Q: The target is the Transcription regulator PadR N-terminal domain-containing protein from Bacteroidota.

Target sequence: MSTKNYETELLTAWEETYKKGQLSFWMLLSINSQSRYVEEIQDSIKELTNGYIDCEHQSIYRSLRKFHKLEIVDFELKPGQKGPDRKYYFLTKLGKKLLQEFTARNINIFYDKKIKNLLKEITS

Starting binder: SEEEKKRKRAELEELVRQATALFEKMKAKGPGKGSPEEREKLKKLLVQAGEVAKELGLNVEEQFVDYSANADKAEFDDEDFEDLVEILKRTLKQ

Predicted structure:
Amino acid sequence: MSTKNYETELLTAWEETYKKGQLSFWMLLSINSQSRYVEEIQDSIKELTNGYIDCEHQSIYRSLRKFHKLEIVDFELKPGQKGPDRKYYFLTKLGKKLLQEFTARNINIFYDKKIKNLLKEITS
Amino acid sequence: SEEEKKRKRAELEELVRQATALFEKMKAKGPGKGSPEEREKLKKLLVQAGEVAKELGLNVEEQFVDYSANADKAEFDDEDFEDLVEILKRTLKQ
Repeated sequence: MSTKNYETELLTAWEETYKKGQLSFWMLLSINSQSRYVEEIQDSIKELTNGYIDCEHQSIYRSLRKFHKLEIVDFELKPGQKGPDRKYYFLTKLGKKLLQEFTARNINIFYDKKIKNLLKEITS
Repeated sequence: SEEEKKRKRAELEELVRQATALFEKMKAKGPGKGSPEEREKLKKLLVQAGEVAKELGLNVEEQFVDYSANADKAEFDDEDFEDLVEILKRTLKQ
């Protein structure tokens, strides 16, 4: 195994752990401004992450089940035009509040001047 | 025909009854304690029930359709099975 192949494997393994931890954020973000059914959620996550997170429908359904039990998301069941009935998921009032707080504590820290400067040094 | 619809509806009711009974038996054993044979049987009952529901022209929710399409490849946990059984129960109410 070449050194470059080993390094790629290491980064991939790190990224897989990171992606698992971040799926819920991207999912909730994808339904923050509009309701979406699972295919639209999948497409939105892929677009928002520039293809880095391309999760299966089953992973999304399991995550939505968890957040629905927590009353963070809810849905409206709508008849399909030519296909099956679909659940259109959206954030509840609680969900919007918690996404806002999560973003402030966990995401916006990267916009802090000190952190932003450190990150620039890594990629320059 | 109306006679064929009645026959297929009875078939769907029996499949849902069997799937529900098997799921409750597996659940009673404890989380994750249903045998591999029971899991495969439950998957088959669910897939078959979905097919009968479609033949009746009932609206089967997309989640059930997605899981059913991957049943041969995917592992279903107890919560997946619970979702799918509940979807079938709702489908019968149509």

A: All structures and binding effects here are model predictions, with nothing measured in an assay.

Q: The binder's D83, in helix 4, rests against the target's R65 and forms a salt bridge with it. Would D83E be worth keeping?

A: Not especially; predicted binding barely changes. The longer acid makes the same contacts with R65, which probably explains the tie. The starting design remains the parent, the best so far against which each candidate is compared.

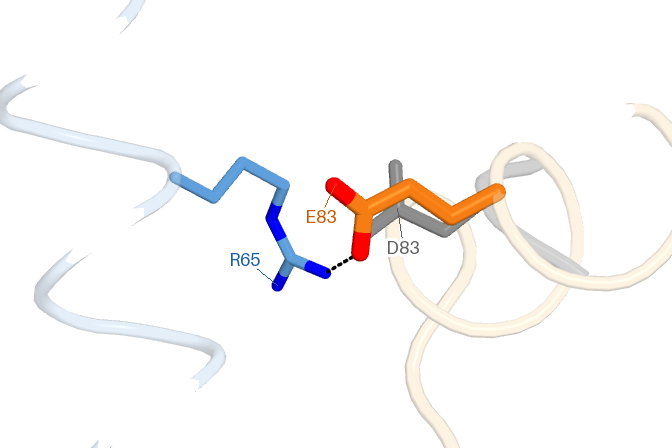
D83E beside the target's R65, with the old side chain gray, the new one orange and target residues blue. Here and below, any dashes link polar atoms that lie close in one sampled model; the text counts only contacts that most of the models share.

Q: The binder's loop residue N59 touches the target's D85, and Q63 in helix 3 lies against the target's Y61. Is N59E with Q63E likely to be harmful?

A: Yes, very harmful by prediction, so the parent stays. No reliable bound arrangement emerges. An acid at 59 might repel D85, but this candidate cannot separate the substitutions.

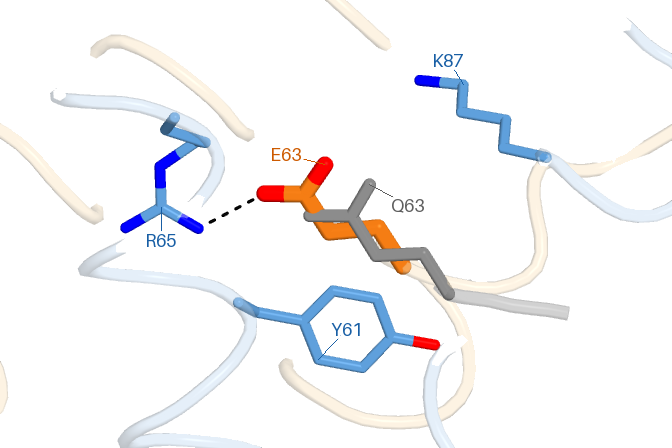
Q63E with the target's Y61, R65 and K87.

Q: Y67, in the binder's helix 3, leans on the target's Q58. Estimate whether Y67H improves, impairs or maintains binding.

A: It likely impairs it, and is dropped. Histidine meets the target's Y61 instead of Q58. Its smaller ring may cover this surface less well.

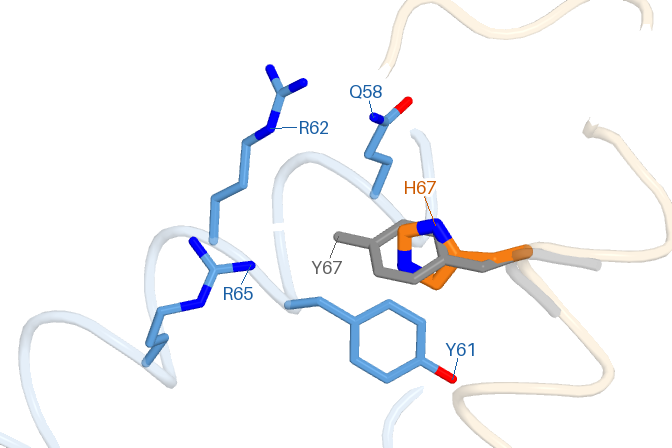
Y67H among the target's Q58, Y61, R62 and R65.

Q: R90, in the binder's helix 4, sits near the target's K87, another positive charge. What happens with R90Q?

A: Predicted binding stays put, and so does the parent. Glutamine makes no lasting target contact. Removing the like charge brings no evident benefit, suggesting that the repulsion costs little.

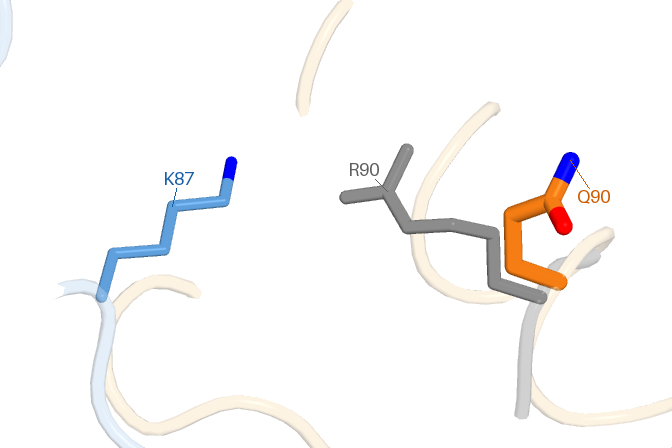
R90Q near the target's K87.

Q: The binder's E62, in helix 3, contacts the target's Y37, P84 and R86, forms a salt bridge with R86, and hydrogen-bonds to D85 backbone to backbone. Quick check on E62Q: gain, loss or wash?

A: A predicted gain, making this the new parent. Glutamine gives up the salt bridge and Y37 but keeps the packing on P84 and R86 and the backbone bond. The binder's Q63 also gains a hydrogen bond to the target's K87. In several earlier candidates E62 lies near the target's E39, so a neutral amide may relieve repulsion.

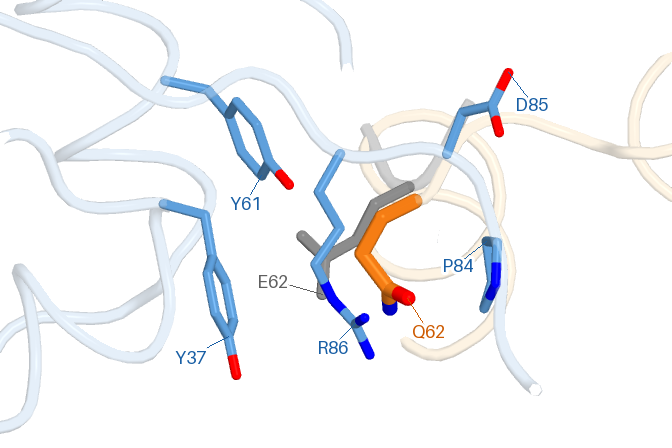
E62Q with the target's Y37, Y61, P84, D85 and R86.

Q: The binder's loop residue A74 only grazes the target's Q58. Is A74P a gain, a loss or neutral?

A: A large predicted loss, so alanine stays. Proline has no stable target contact, though the binder's K73 gains a salt bridge to the target's E56. The contacts don't explain the drop. Proline restricts the backbone and may distort the loop, where the binder's E75 makes backbone hydrogen bonds to the target.

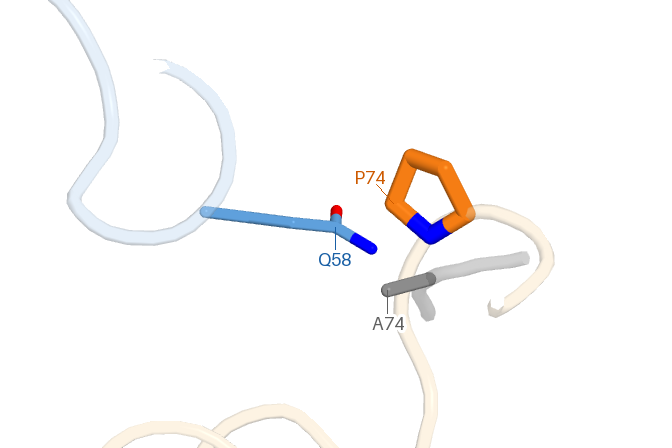
A74P beside the target's Q58.

Q: In this parent, the binder's Y67 lies against both Q58 and Y61 of the target. Would Y67H be worth adopting here?

A: No, predicted binding declines sharply. Histidine reaches only Q58, and the binder's D66 loses its packing against the target's H57. Again, the smaller ring seems unable to stand in for tyrosine.

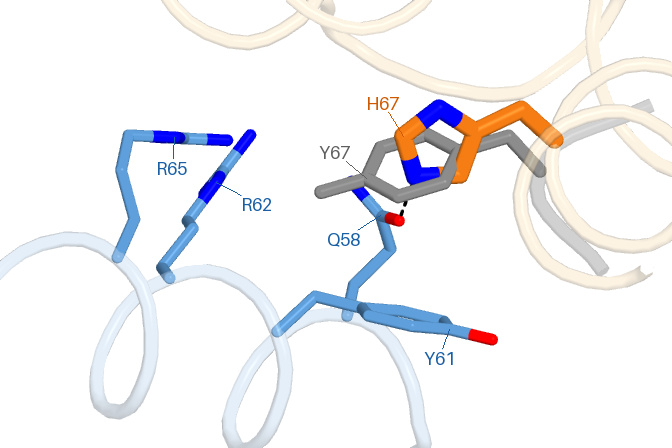
Y67H with the target's Q58, Y61, R62 and R65.

Q: F76, in the same binder loop as A74, just brushes the target's Q58 and R62. Is F76A likely to hurt?

A: No, it is likely neutral, and the parent stands. Alanine still skims R62. The binder's Y67 loses its packing and Q63 its hydrogen bond, while its V65 gains contact with the target's P84. The phenyl ring appears dispensable, though the contacts don't show why those losses cost so little.

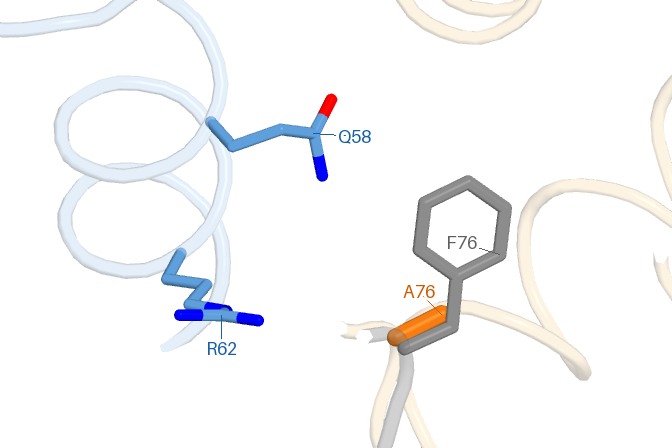
F76A near the target's Q58 and R62.

Q: The binder's Q63 touches the target's Y61 and hydrogen-bonds to K87, while the binder's D83 pairs with the target's R65. Do Q63E and D83E together improve, impair or maintain binding?

A: They likely improve it, and both enter the parent. E63 stays against Y61 and forms salt bridges with R65 and K87, while E83 switches to K87. The acids plausibly suit this positive patch as a pair. D83E alone was neutral earlier, but Q63E is never tried alone, so neither gets sole credit.

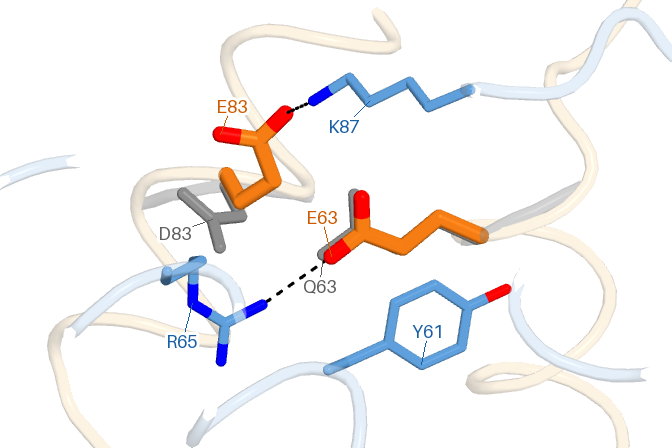
Q63E and D83E with the target's Y61, R65 and K87.

Q: D80, in the binder's helix 4, hydrogen-bonds to the target's Q58 and forms salt bridges with R62 and R65. What does D80E do?

A: Predicted binding increases, and this becomes the parent. E80 keeps the Q58 bond and the R62 bridge, lets go of R65, and now packs against R62. The extra methylene probably gives a closer fit along that arginine. The binder's E79 also settles against R65, while its Y67 loses a hydrogen bond there.

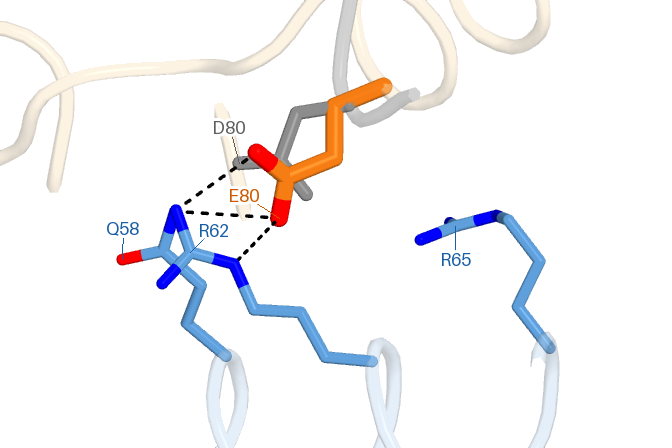
D80E among the target's Q58, R62 and R65.

Q: The binder's N59 now packs against the target's P84 and D85, hydrogen-bonding to D85's side chain and backbone. The binder's Q62 contacts that same loop and hydrogen-bonds to the target's R86. N59E with Q62L: gain, loss or wash?

A: A predicted loss; neither is kept. E59 only skims the target's G83 and P84. L62 retains the packing and backbone bond and adds the target's Y37, but cannot hydrogen-bond through its side chain. The lost polar contacts may be responsible, though either substitution could be at fault.

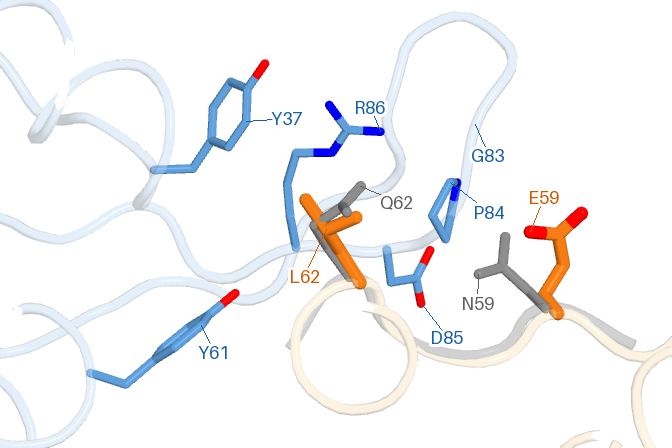
Q62L and N59E with the target's Y37, Y61, G83, P84, D85 and R86.

Q: The binder's R90 still sits near the target's K87. How would you label R90N?

A: Neutral in the prediction, leaving the parent unchanged. Asparagine has no persistent target contact, and the binder's E61 gains a salt bridge to K87. As with glutamine, position 90 seems to matter little.

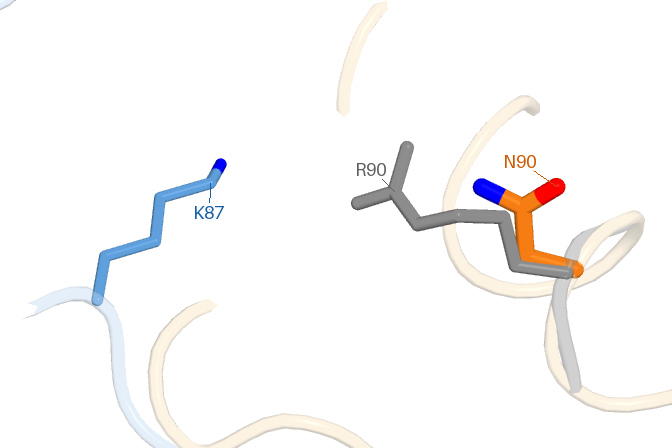
R90N near the target's K87.

Q: The binder's Y67 rests on the target's Q58 and Y61, and its E80 engages the target's Q58 and R62. Is Y67F with E80D worth keeping?

A: No, predicted binding declines. F67 loses steady contact with the target, while D80 regains the R65 bridge but stops packing against R62. The binder's E63 also loses its bridge to the target's K87. Reversing a helpful substitution probably contributes, so the value of tyrosine's hydroxyl remains uncertain.

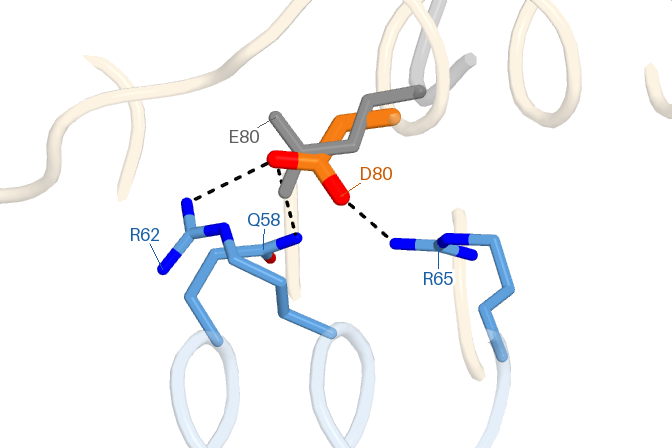
E80D with the target's Q58, R62 and R65.

Q: The binder's E63 lies against the target's Y61 and bridges to R65 and K87. Is E63L likely to be harmful?

A: Yes, the model expects weaker binding, so glutamate stays. Leucine keeps the Y61 packing but forms no salt bridges, and the binder's Q62 loses its hydrogen bond to the target's R86. Packing alone apparently cannot replace the charge.

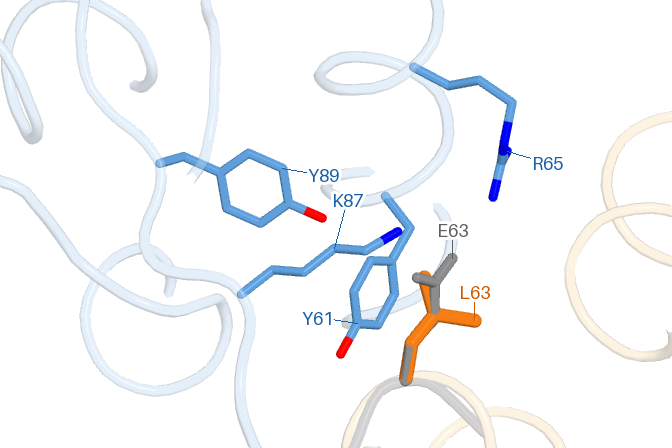
E63L among the target's Y61, R65, K87 and Y89.

Q: Back to the binder's N59 and Q62, which hydrogen-bond to the target's D85 and R86. Estimate the effect of N59D with Q62R.

A: They likely impair binding severely, and are dropped. D59 touches P84 but loses the D85 bonds. R62 of the binder loses glutamine's contacts and brings a positive charge near the target's R86. Each plausibly mismatches the local charge, and their effects cannot be separated.

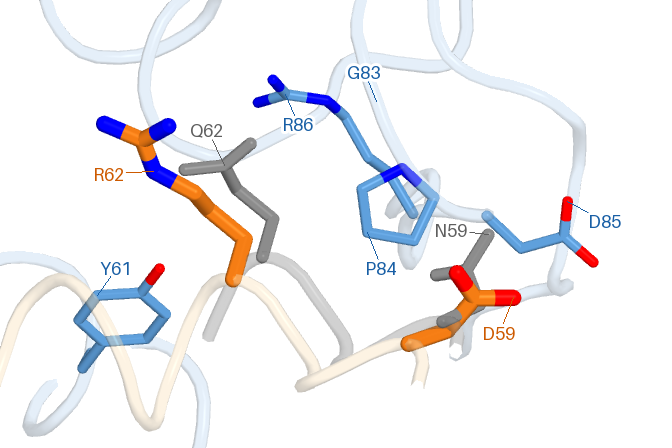
Q62R and N59D with the target's Y61, G83, P84, D85 and R86.

Q: What happens with E63R, replacing the binder's acid that touches the target's Y61 and pairs with R65 and K87?

A: Predicted binding decreases greatly, and the parent holds. Arginine still meets Y61 but faces the like charge of R65, and the binder's E83 loses its K87 bridge. The drop exceeds leucine's, consistent with repulsion adding to lost attraction.

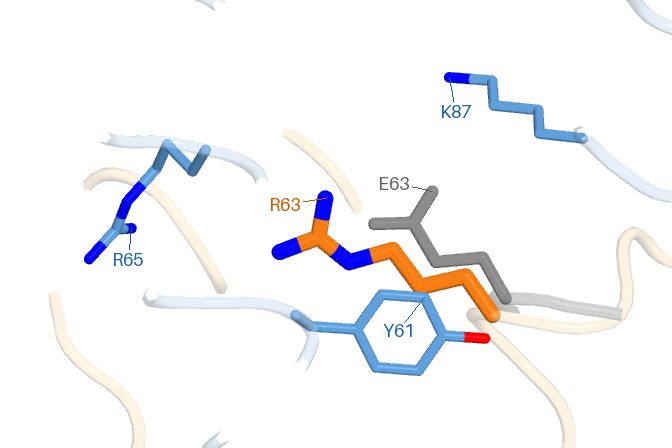
E63R with the target's Y61, R65 and K87.

Q: The binder's E80 engages the target's Q58 and R62, and its E83 pairs with the target's K87. E80K with E83Y: gain, loss or wash?

A: A large predicted loss, so both acids stay. The model finds no convincing placement for the binder, leaving no new contacts to interpret. Removing both acids and adding a lysine probably suits this positive surface poorly.

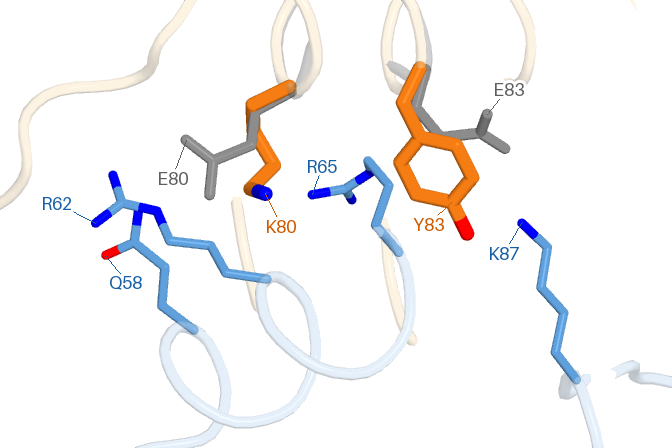
E80K and E83Y laid onto the parent's pose, with the target's Q58, R62, R65 and K87.

Q: Which design is best overall?

A: The one carrying E62Q, Q63E, D80E and D83E. It is predicted to bind far better than the start, with a confidently modelled interface.

Final binder: SEEEKKRKRAELEELVRQATALFEKMKAKGPGKGSPEEREKLKKLLVQAGEVAKELGLNVEQEFVDYSANADKAEFDDEEFEELVEILKRTLKQ

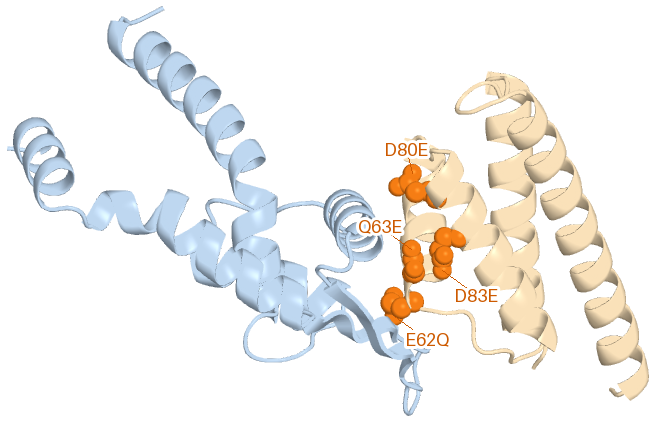
The whole final complex, with the target pale blue, the binder pale orange and side chains that differ from the start as orange spheres.

Q: What does this target want from a binder?

A: The predictions favor acids facing the target's R62, R65, K69 and K87. Glutamate suits binder position 63 and does better than aspartate at 80, with the binder's D77, E79 and E83 completing the charge pairing.

Along the target's stretch from P84 to R86, they favor neutral amides that can hydrogen-bond: the binder's N59 and Q62. Against the target's Q58 and Y61, they favor tyrosine at binder position 67, with the binder's D66 also bonding to Y61. Binder positions 76 and 90 tolerate the substitutions tried.

They disfavor leucine or arginine at binder position 63, histidine at 67 and proline at 74. Acids at 59 and positive residues at 62 or 80 also look best avoided, though those appear only in combined substitutions.